Side-chain swaps in a minibinder against 2-iminobutanoate/2-iminopropanoate deaminase

The site on 2-iminobutanoate/2-iminopropanoate deaminase posed a mixed chemical problem. Its helices were rich in acidic and polar side chains, while the adjoining loops offered proline rings and exposed backbone. A 93-residue minibinder, approaching with a helix and a sheet, had to meet both surfaces and offset the cost of stripping water from them.

Target sequence: MSGKRSISIPGFEHRAPIPGAARVGNLLFSSAISGIDPETGQPADSASRQVELAFAHLQSLVDAAGTSLAHIGKMAIYVRDNAIRDAINEAWLEHFPDPDDRPARHIQLAELPGPLHLQIEVIALIPEGE

Starting binder sequence: SVSKEEWRAFRQLSDAVGRELQRLASKKYPELNVAVFLTEKNELFIKWLFQGKQYKHPEKIPLVGKSGEEVMREAKEALERIFEAVKEILEAQ

Predicted starting complex, target first:
């Protein structure tokens, strides 16, 4: 019986010694998802572009982990300042358009590394049979 | 830069391509996991995982000026080259 909780996800490597995500039972816990260009390792030049890329990467992560946006229960978003909230809400409504079918969300101010304007973390259910 | 509508279309295409490549990859090699990424320059590129190792496919697929069918065809051609790389890995074992 496998007891290994770390999930290797293609394209989600971190400089710190942490996995792209972890699985405990049927729950997936992501590490930080950022608006970093995955080819260059550099954050996008603007805060709004970082938001767009971070949500696109979130989609890539959940698909590669065998789940989906529809199974996200909680999203935590850490931001450098509140000016980015409008961009986040725009991407949020694009990815979760049904007001009756959205994850719980909490946005908090944080000191972020370098030029990062946001980091996303999610907790999602991995459906049985995937 | 592209318009918001174009970005949305590129993102949706990227998602569709990624799901199709993942489906084809796992069908041929169950241990192969493939993910597609959209870059700041509106290009797709493919990263893959096989037997615990991370790989990056060297070619990028520009999206501007291409139809969804052209992009999907190019992505499948890239996946065939990834299949060749996987075959080489297996033969070296």
């Amino acid at each position: 019986m496998s007891g290994k909780r770390s999930i290797s996800i293609p394209g989600f490597e971190h400089r710190a010694p942490i996995p792209g995500a972890a699985r405990v039972g049927n729950l997936l816990f992501s590490s930080a998802i950022s608006g970093i260009d995955p080819e260059t390792g550099q954050p996008a030049d603007s805060a709004s572009r970082q938001v767009e890329l971070a949500f696109a990467h979130l989609q890539s992560l959940v698909d590669a982990a065998g789940t989906s946006l529809a199974h996200i229960g909680k999203m935590a978003i850490y931001v450098r300042d509140n000016a980015i909230r409008d961009a986040i809400n725009e991407a949020w409504l694009e990815h979760f358009p049904d007001p009756d079918d959205r994850p719980a969300r909490h946005i908090q101010l944080a000191e972020l590394p370098g030029p990062l304007h946001l980091q996303i973390e999610v907790i999602a259910l991995i459906p049985e049979g995937e | 830069s592209v318009s918001k509508e174009e970005w949305r279309a590129f993102r949706q295409l990227s998602d569709a391509v990624g799901r199709e490549l993942q489906r084809l990859a796992s069908k041929k090699y169950p241990e192969l996991n493939v993910a597609v990424f959209l870059t700041e320059k509106n290009e797709l590129f493919i990263k893959w995982l096989f037997q615990g190792k991370q790989y990056k496919h060297p070619e990028k697929i520009p999206l501007v000026g291409k139809s969804g069918e052209e992009v999907m065809r190019e992505a499948k051609e890239a996946l065939e080259r990834i299949f060749e790389a996987v075959k080489e890995i297996l033969e070296a074992q």

All structures and outcomes were computed, and none was tested by experiment. Each variant carried one swap in the binder and was compared with the parent sequence, the best design up to that point.

1. E40G, in a binder loop, was expected to give a weaker binder. The glutamate had rested against target A44 and hydrogen-bonded to the D45 backbone, while its own backbone bonded to target D37 and R49. Glycine kept only the bond to D37. Although the swap removed a negative charge near target D37 and D45, the lost packing and greater loop flexibility may have cost more.

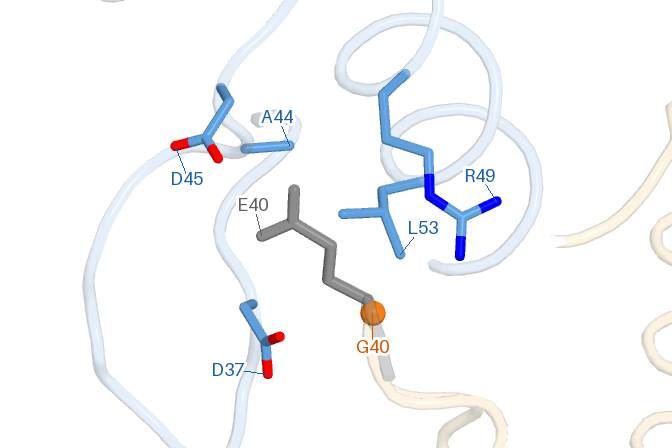
Close-up of E40G, with the old residue in gray, the new one in orange and target residues D37, A44, D45, R49 and L53 in blue. The close-ups each come from a single predicted structure, whose polar contacts are dashed; the text follows the consensus of the predictions, so the two can differ.

2. Predicted affinity fell with Q22E, in the binder's first helix. Glutamine had hydrogen-bonded to the backbone of target D63, whereas glutamate found no lasting partner. A carboxylate cannot donate a hydrogen bond as an amide can, and it was probably unwelcome beside an aspartate.

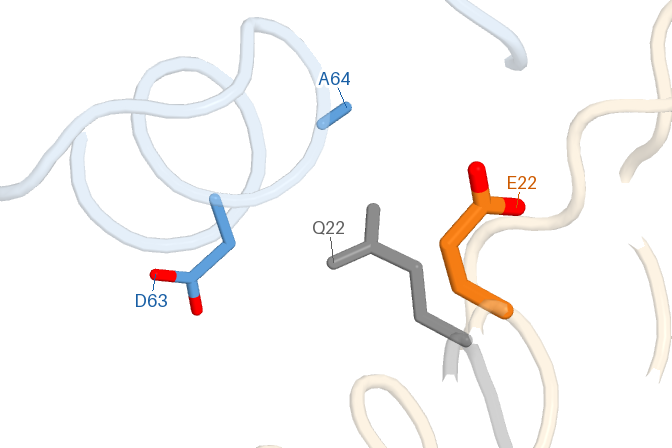
Position 22 in Q22E, shown with target D63 and A64.

3. Q54L, in the third strand, was a far poorer predicted binder. Glutamine had hydrogen-bonded to the backbone of target I9 and G11 and lain against P10 and E13. With leucine, the binder could not be placed reliably on the target. Leucine has similar bulk but no polar group, which suggested that the amide anchored this loop.

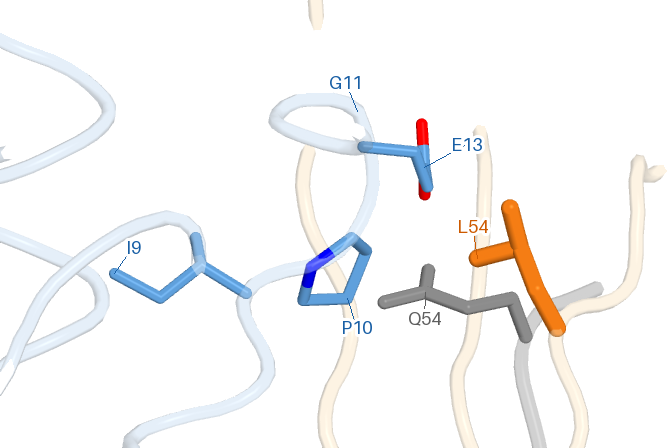
The Q54L swap beside target I9, P10, G11 and E13.

4. R11Q, in the first helix, was expected to hurt binding greatly. Arginine had formed a salt bridge with target E94 and both bonded to and leaned on H95. The shorter, neutral glutamine only grazed target A56. Binder R8 gained a salt bridge with target E90, but binder R19 lost its own with D63. Arginine's reach and charge appeared important on this acidic face.

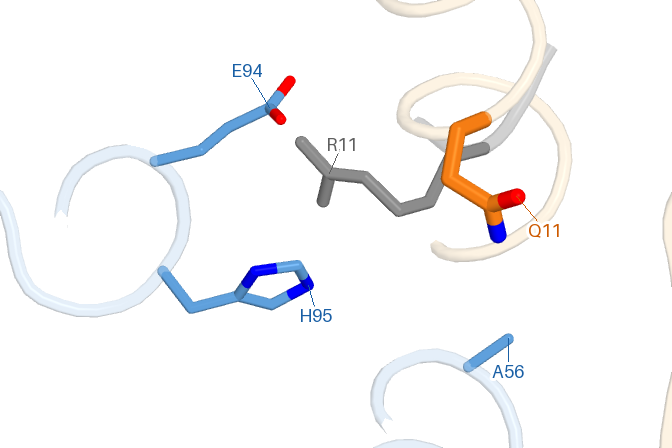
R11Q with target A56, E94 and H95.

5. With V34E, in the first strand, predicted affinity dropped sharply. Valine had only brushed target P10, yet the variant gave no dependable model of the complex. So small a contact could not explain the result; valine, which favors strands, may have been supporting the binder's own fold.

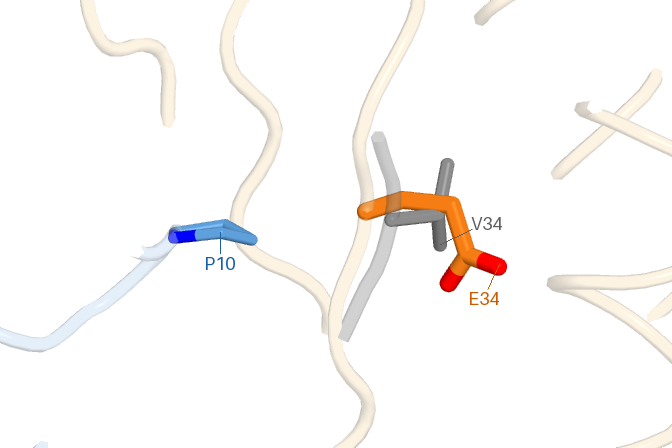
V34E near target P10, with the variant overlaid on the earlier design's pose.

6. L49S, in the second strand, was expected to give a stronger binder. Leucine had pressed against target S8 and P10, which serine touched only lightly. Elsewhere, binder W7 gained a hydrogen bond to target E52 and binder R8 a salt bridge with E90, while binder R11 lost its bond to H95. The smaller side chain may have let the binder settle differently. L49S entered the parent sequence.

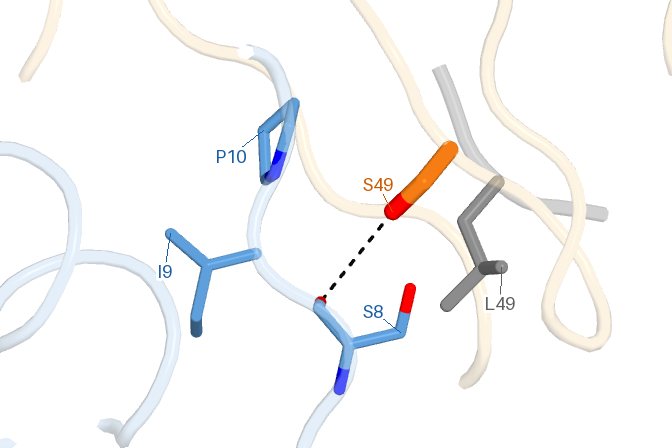
L49S alongside target S8, I9 and P10.

7. W48Y, also in the second strand, made a much poorer predicted binder. Both rings made only marginal contact with target P10, and binder E40 lost its packing against target R49. These changes hardly accounted for the drop, and tryptophan's larger ring may have been needed within the binder itself.

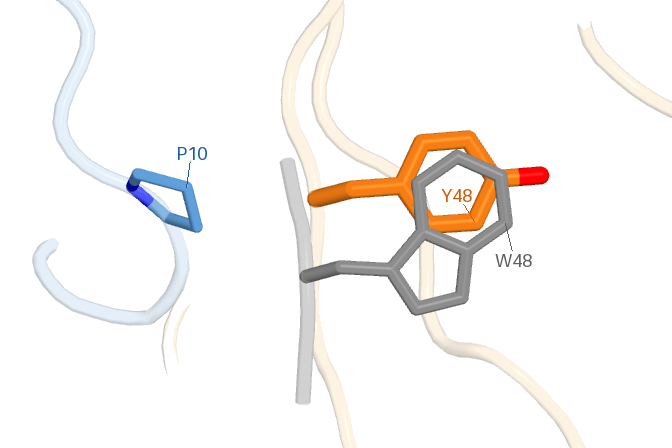
Close-up of W48Y and target P10.

8. Predicted affinity fell steeply with F45R, in the same strand. Phenylalanine had covered target P38 and E39, and arginine exchanged that packing for a salt bridge with E39. Binder W7 and R11 also lost their contacts with target E52, although binder F37 gained some with P10 and F12. An ion pair was apparently a poor substitute for a ring against proline.

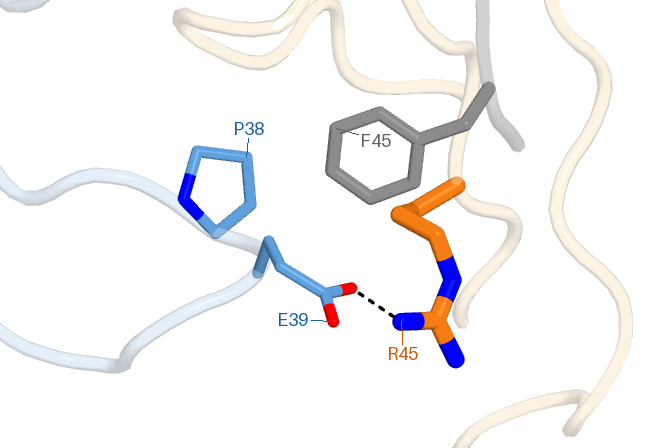
F45R facing target P38 and E39.

9. F45Q was expected to be a far weaker binder. The packing against target P38 and E39 gave way to a complex with no well-defined arrangement. Since a charged and a neutral polar replacement both fared badly, this position probably needed phenylalanine's broad nonpolar face.

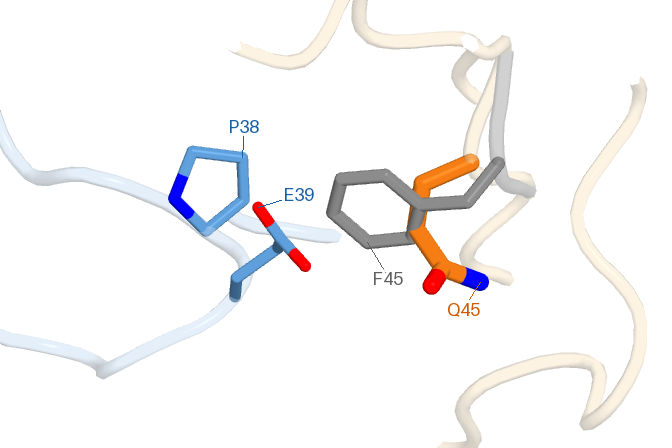
F45Q with target P38 and E39, the variant superimposed on the earlier design's pose.

10. K47M, in the second strand, raised predicted affinity. Lysine had lain against target G11 and hydrogen-bonded to the P38 backbone. Methionine gave up that bond but covered both P10 and G11, and binder K56 gained a hydrogen bond to the backbone of target E39. An uncharged side chain was plausibly easier to bury against this loop. K47M was carried forward.

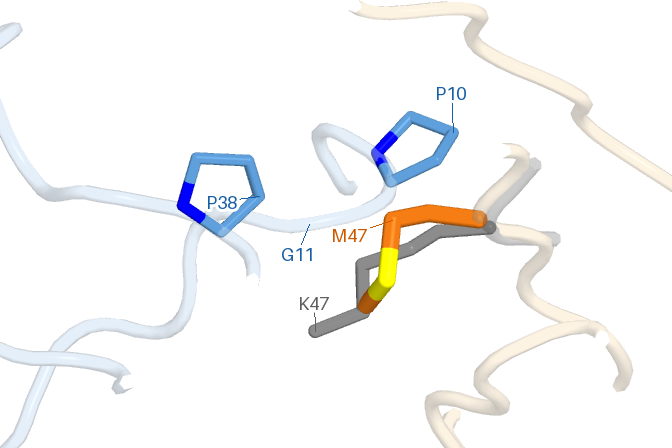
K47M among target P10, G11 and P38.

11. L38F, in the first strand, was expected to hurt binding. Either residue hydrogen-bonded to target R49 through its backbone, so the larger ring added nothing at the interface. The contacts left the decline unexplained.

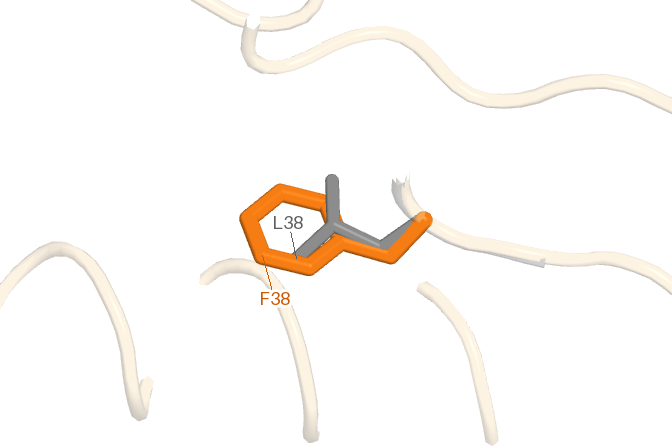
The L38F swap, with no target residue near enough to be drawn.

12. R11F was a poorer predicted binder. In this parent sequence, arginine formed salt bridges with target E52 and E94. Phenylalanine instead rested on target A56 and bonded through its backbone to Q59, while binder D15 came near the similarly charged target D63. As with R11Q, the lost positive charge was the likely cause, though the ring's packing may have softened the penalty.

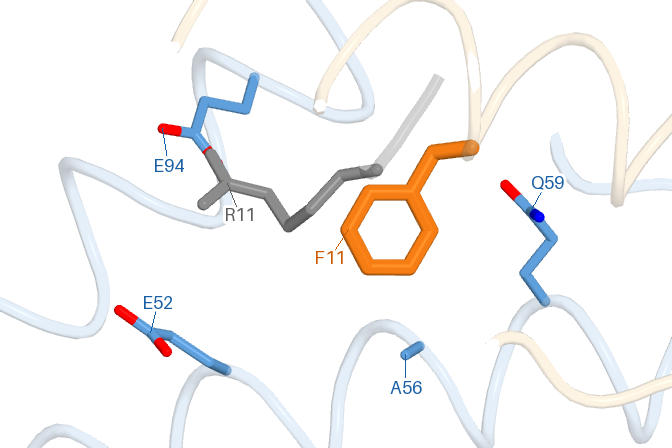
R11F with target E52, A56, Q59 and E94.

13. M47N left predicted affinity essentially unchanged. Asparagine lay against target P10 and G11 just as methionine had. Binder R19 gained contact with target D63, and binder R8 lost its salt bridge with E94. The tie suggested that neutrality and fit mattered more here than hydrophobicity. Methionine was retained.

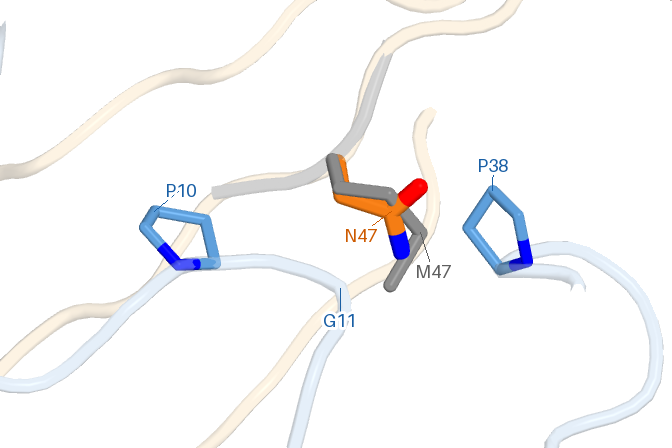
M47N next to target P10, G11 and P38.

14. V34E, now on the parent sequence containing L49S/K47M, was expected to be a much weaker binder. This time a complex was modelled, with glutamate just reaching target P10 and A64. Nearby, binder F37 lost contact with target A56 and binder L38 lost its backbone bond to R49, consistent with glutamate disturbing the first strand.

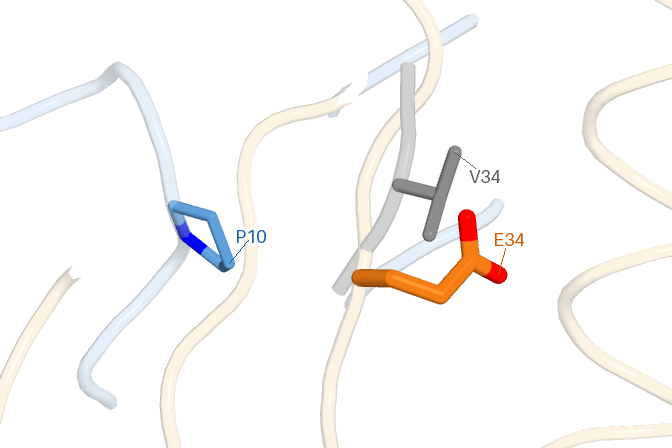
A view of V34E with target P10.

15. E40R, in the binder loop, was a better predicted binder. Glutamate had by then formed a salt bridge with target R49. Arginine still lay along R49, despite their shared charge, and made a salt bridge with target D45 and a hydrogen bond to S46. Together with E40G, this suggested that the position rewarded a long side chain, preferably one able to pair with D45. E40R joined the parent sequence.

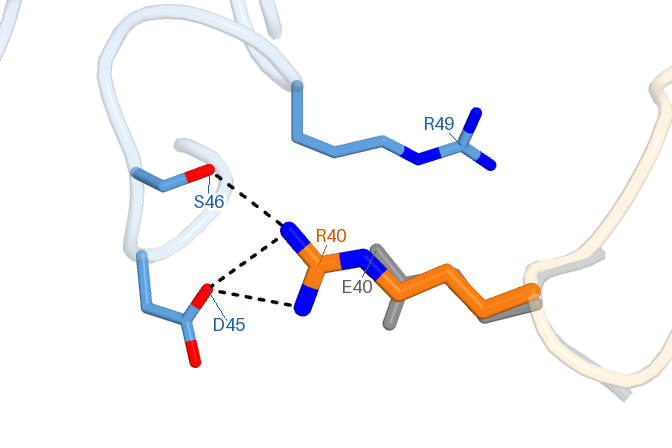
E40R with target D45, S46 and R49.

16. M47F lowered predicted affinity. Phenylalanine kept methionine's contacts with target P10 and G11 and also reached P38. However, binder N33 and K56 lost their hydrogen bonds to the backbone of target S8 and E39, respectively. The rigid ring may have been too bulky for a space that accepted methionine or asparagine.

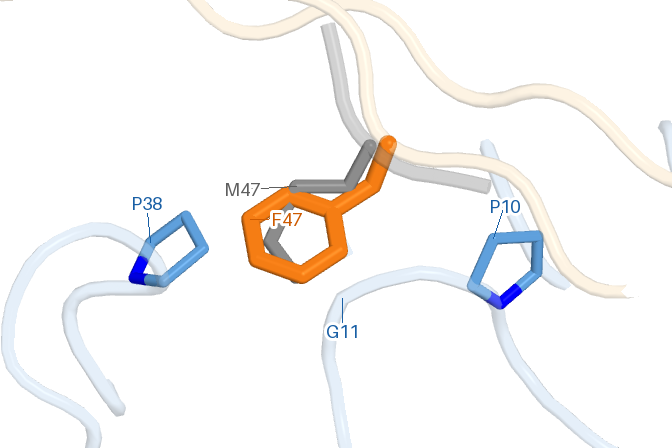
M47F set against target P10, G11 and P38.

17. D15Y, in the first helix, was expected to help binding. Aspartate had contacted only target Q59. Tyrosine spread across A56, Q59 and H95 and hydrogen-bonded to H95, while binder Q12 gained a hydrogen bond to target E94. The swap probably worked both by filling space and by removing a negative charge from an acidic neighborhood. D15Y was kept.

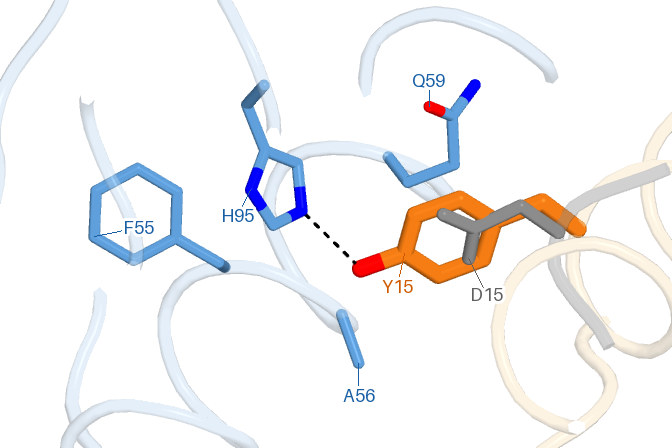
D15Y beside target F55, A56, Q59 and H95.

18. K60N, in a binder loop, made no appreciable difference to predicted affinity. Lysine's salt bridge with target E39 disappeared, asparagine made no persistent contact, and binder K56 also let go of E39. These interactions seemed to contribute little, perhaps because water competed for them. The parent sequence kept lysine.

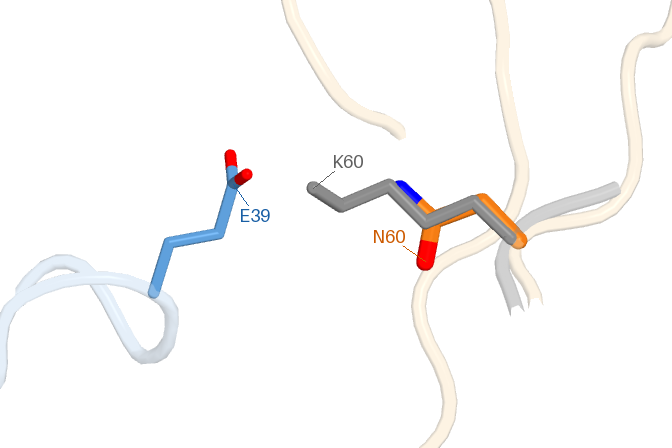
Close-up of K60N and target E39.

The best design overall was D15Y/E40R/K47M/L49S. It was expected to be a far stronger binder than the starting design, and its interface was modelled with confidence.

Final binder sequence: SVSKEEWRAFRQLSYAVGRELQRLASKKYPELNVAVFLTRKNELFIMWSFQGKQYKHPEKIPLVGKSGEEVMREAKEALERIFEAVKEILEAQ

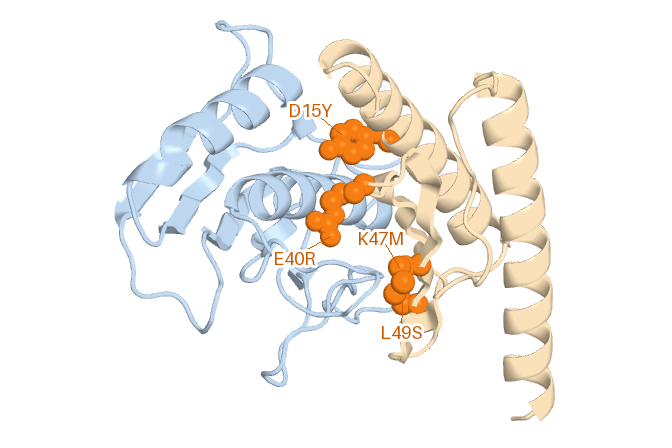
The whole final complex, with the target in pale blue, the binder in pale orange and the side chains that differ from the start as orange spheres.

Against the target's helices, the predictions favored arginine at binder position 11 to bridge E52 and E94, tyrosine at 15 to cover A56, Q59 and H95, and a neutral amide at 22 beside D63. Against the target's loops, they favored glutamine at binder position 54 to bond to the I9 and G11 backbone, phenylalanine at 45 over P38, and arginine at 40 to pair with D45. Around target P10, the preference was for a moderately sized, uncharged side chain at binder position 47 and serine rather than leucine at 49.

The predictions disfavored acidic side chains at binder positions 15 and 22, glycine at 40, polar replacements at 45, an aromatic ring at 47 and loss of the amide at 54. They also favored leaving binder V34, L38 and W48 alone, although those side chains scarcely met the target. Salt bridges to target E39 appeared to matter little, and additional contacts did not by themselves raise predicted affinity.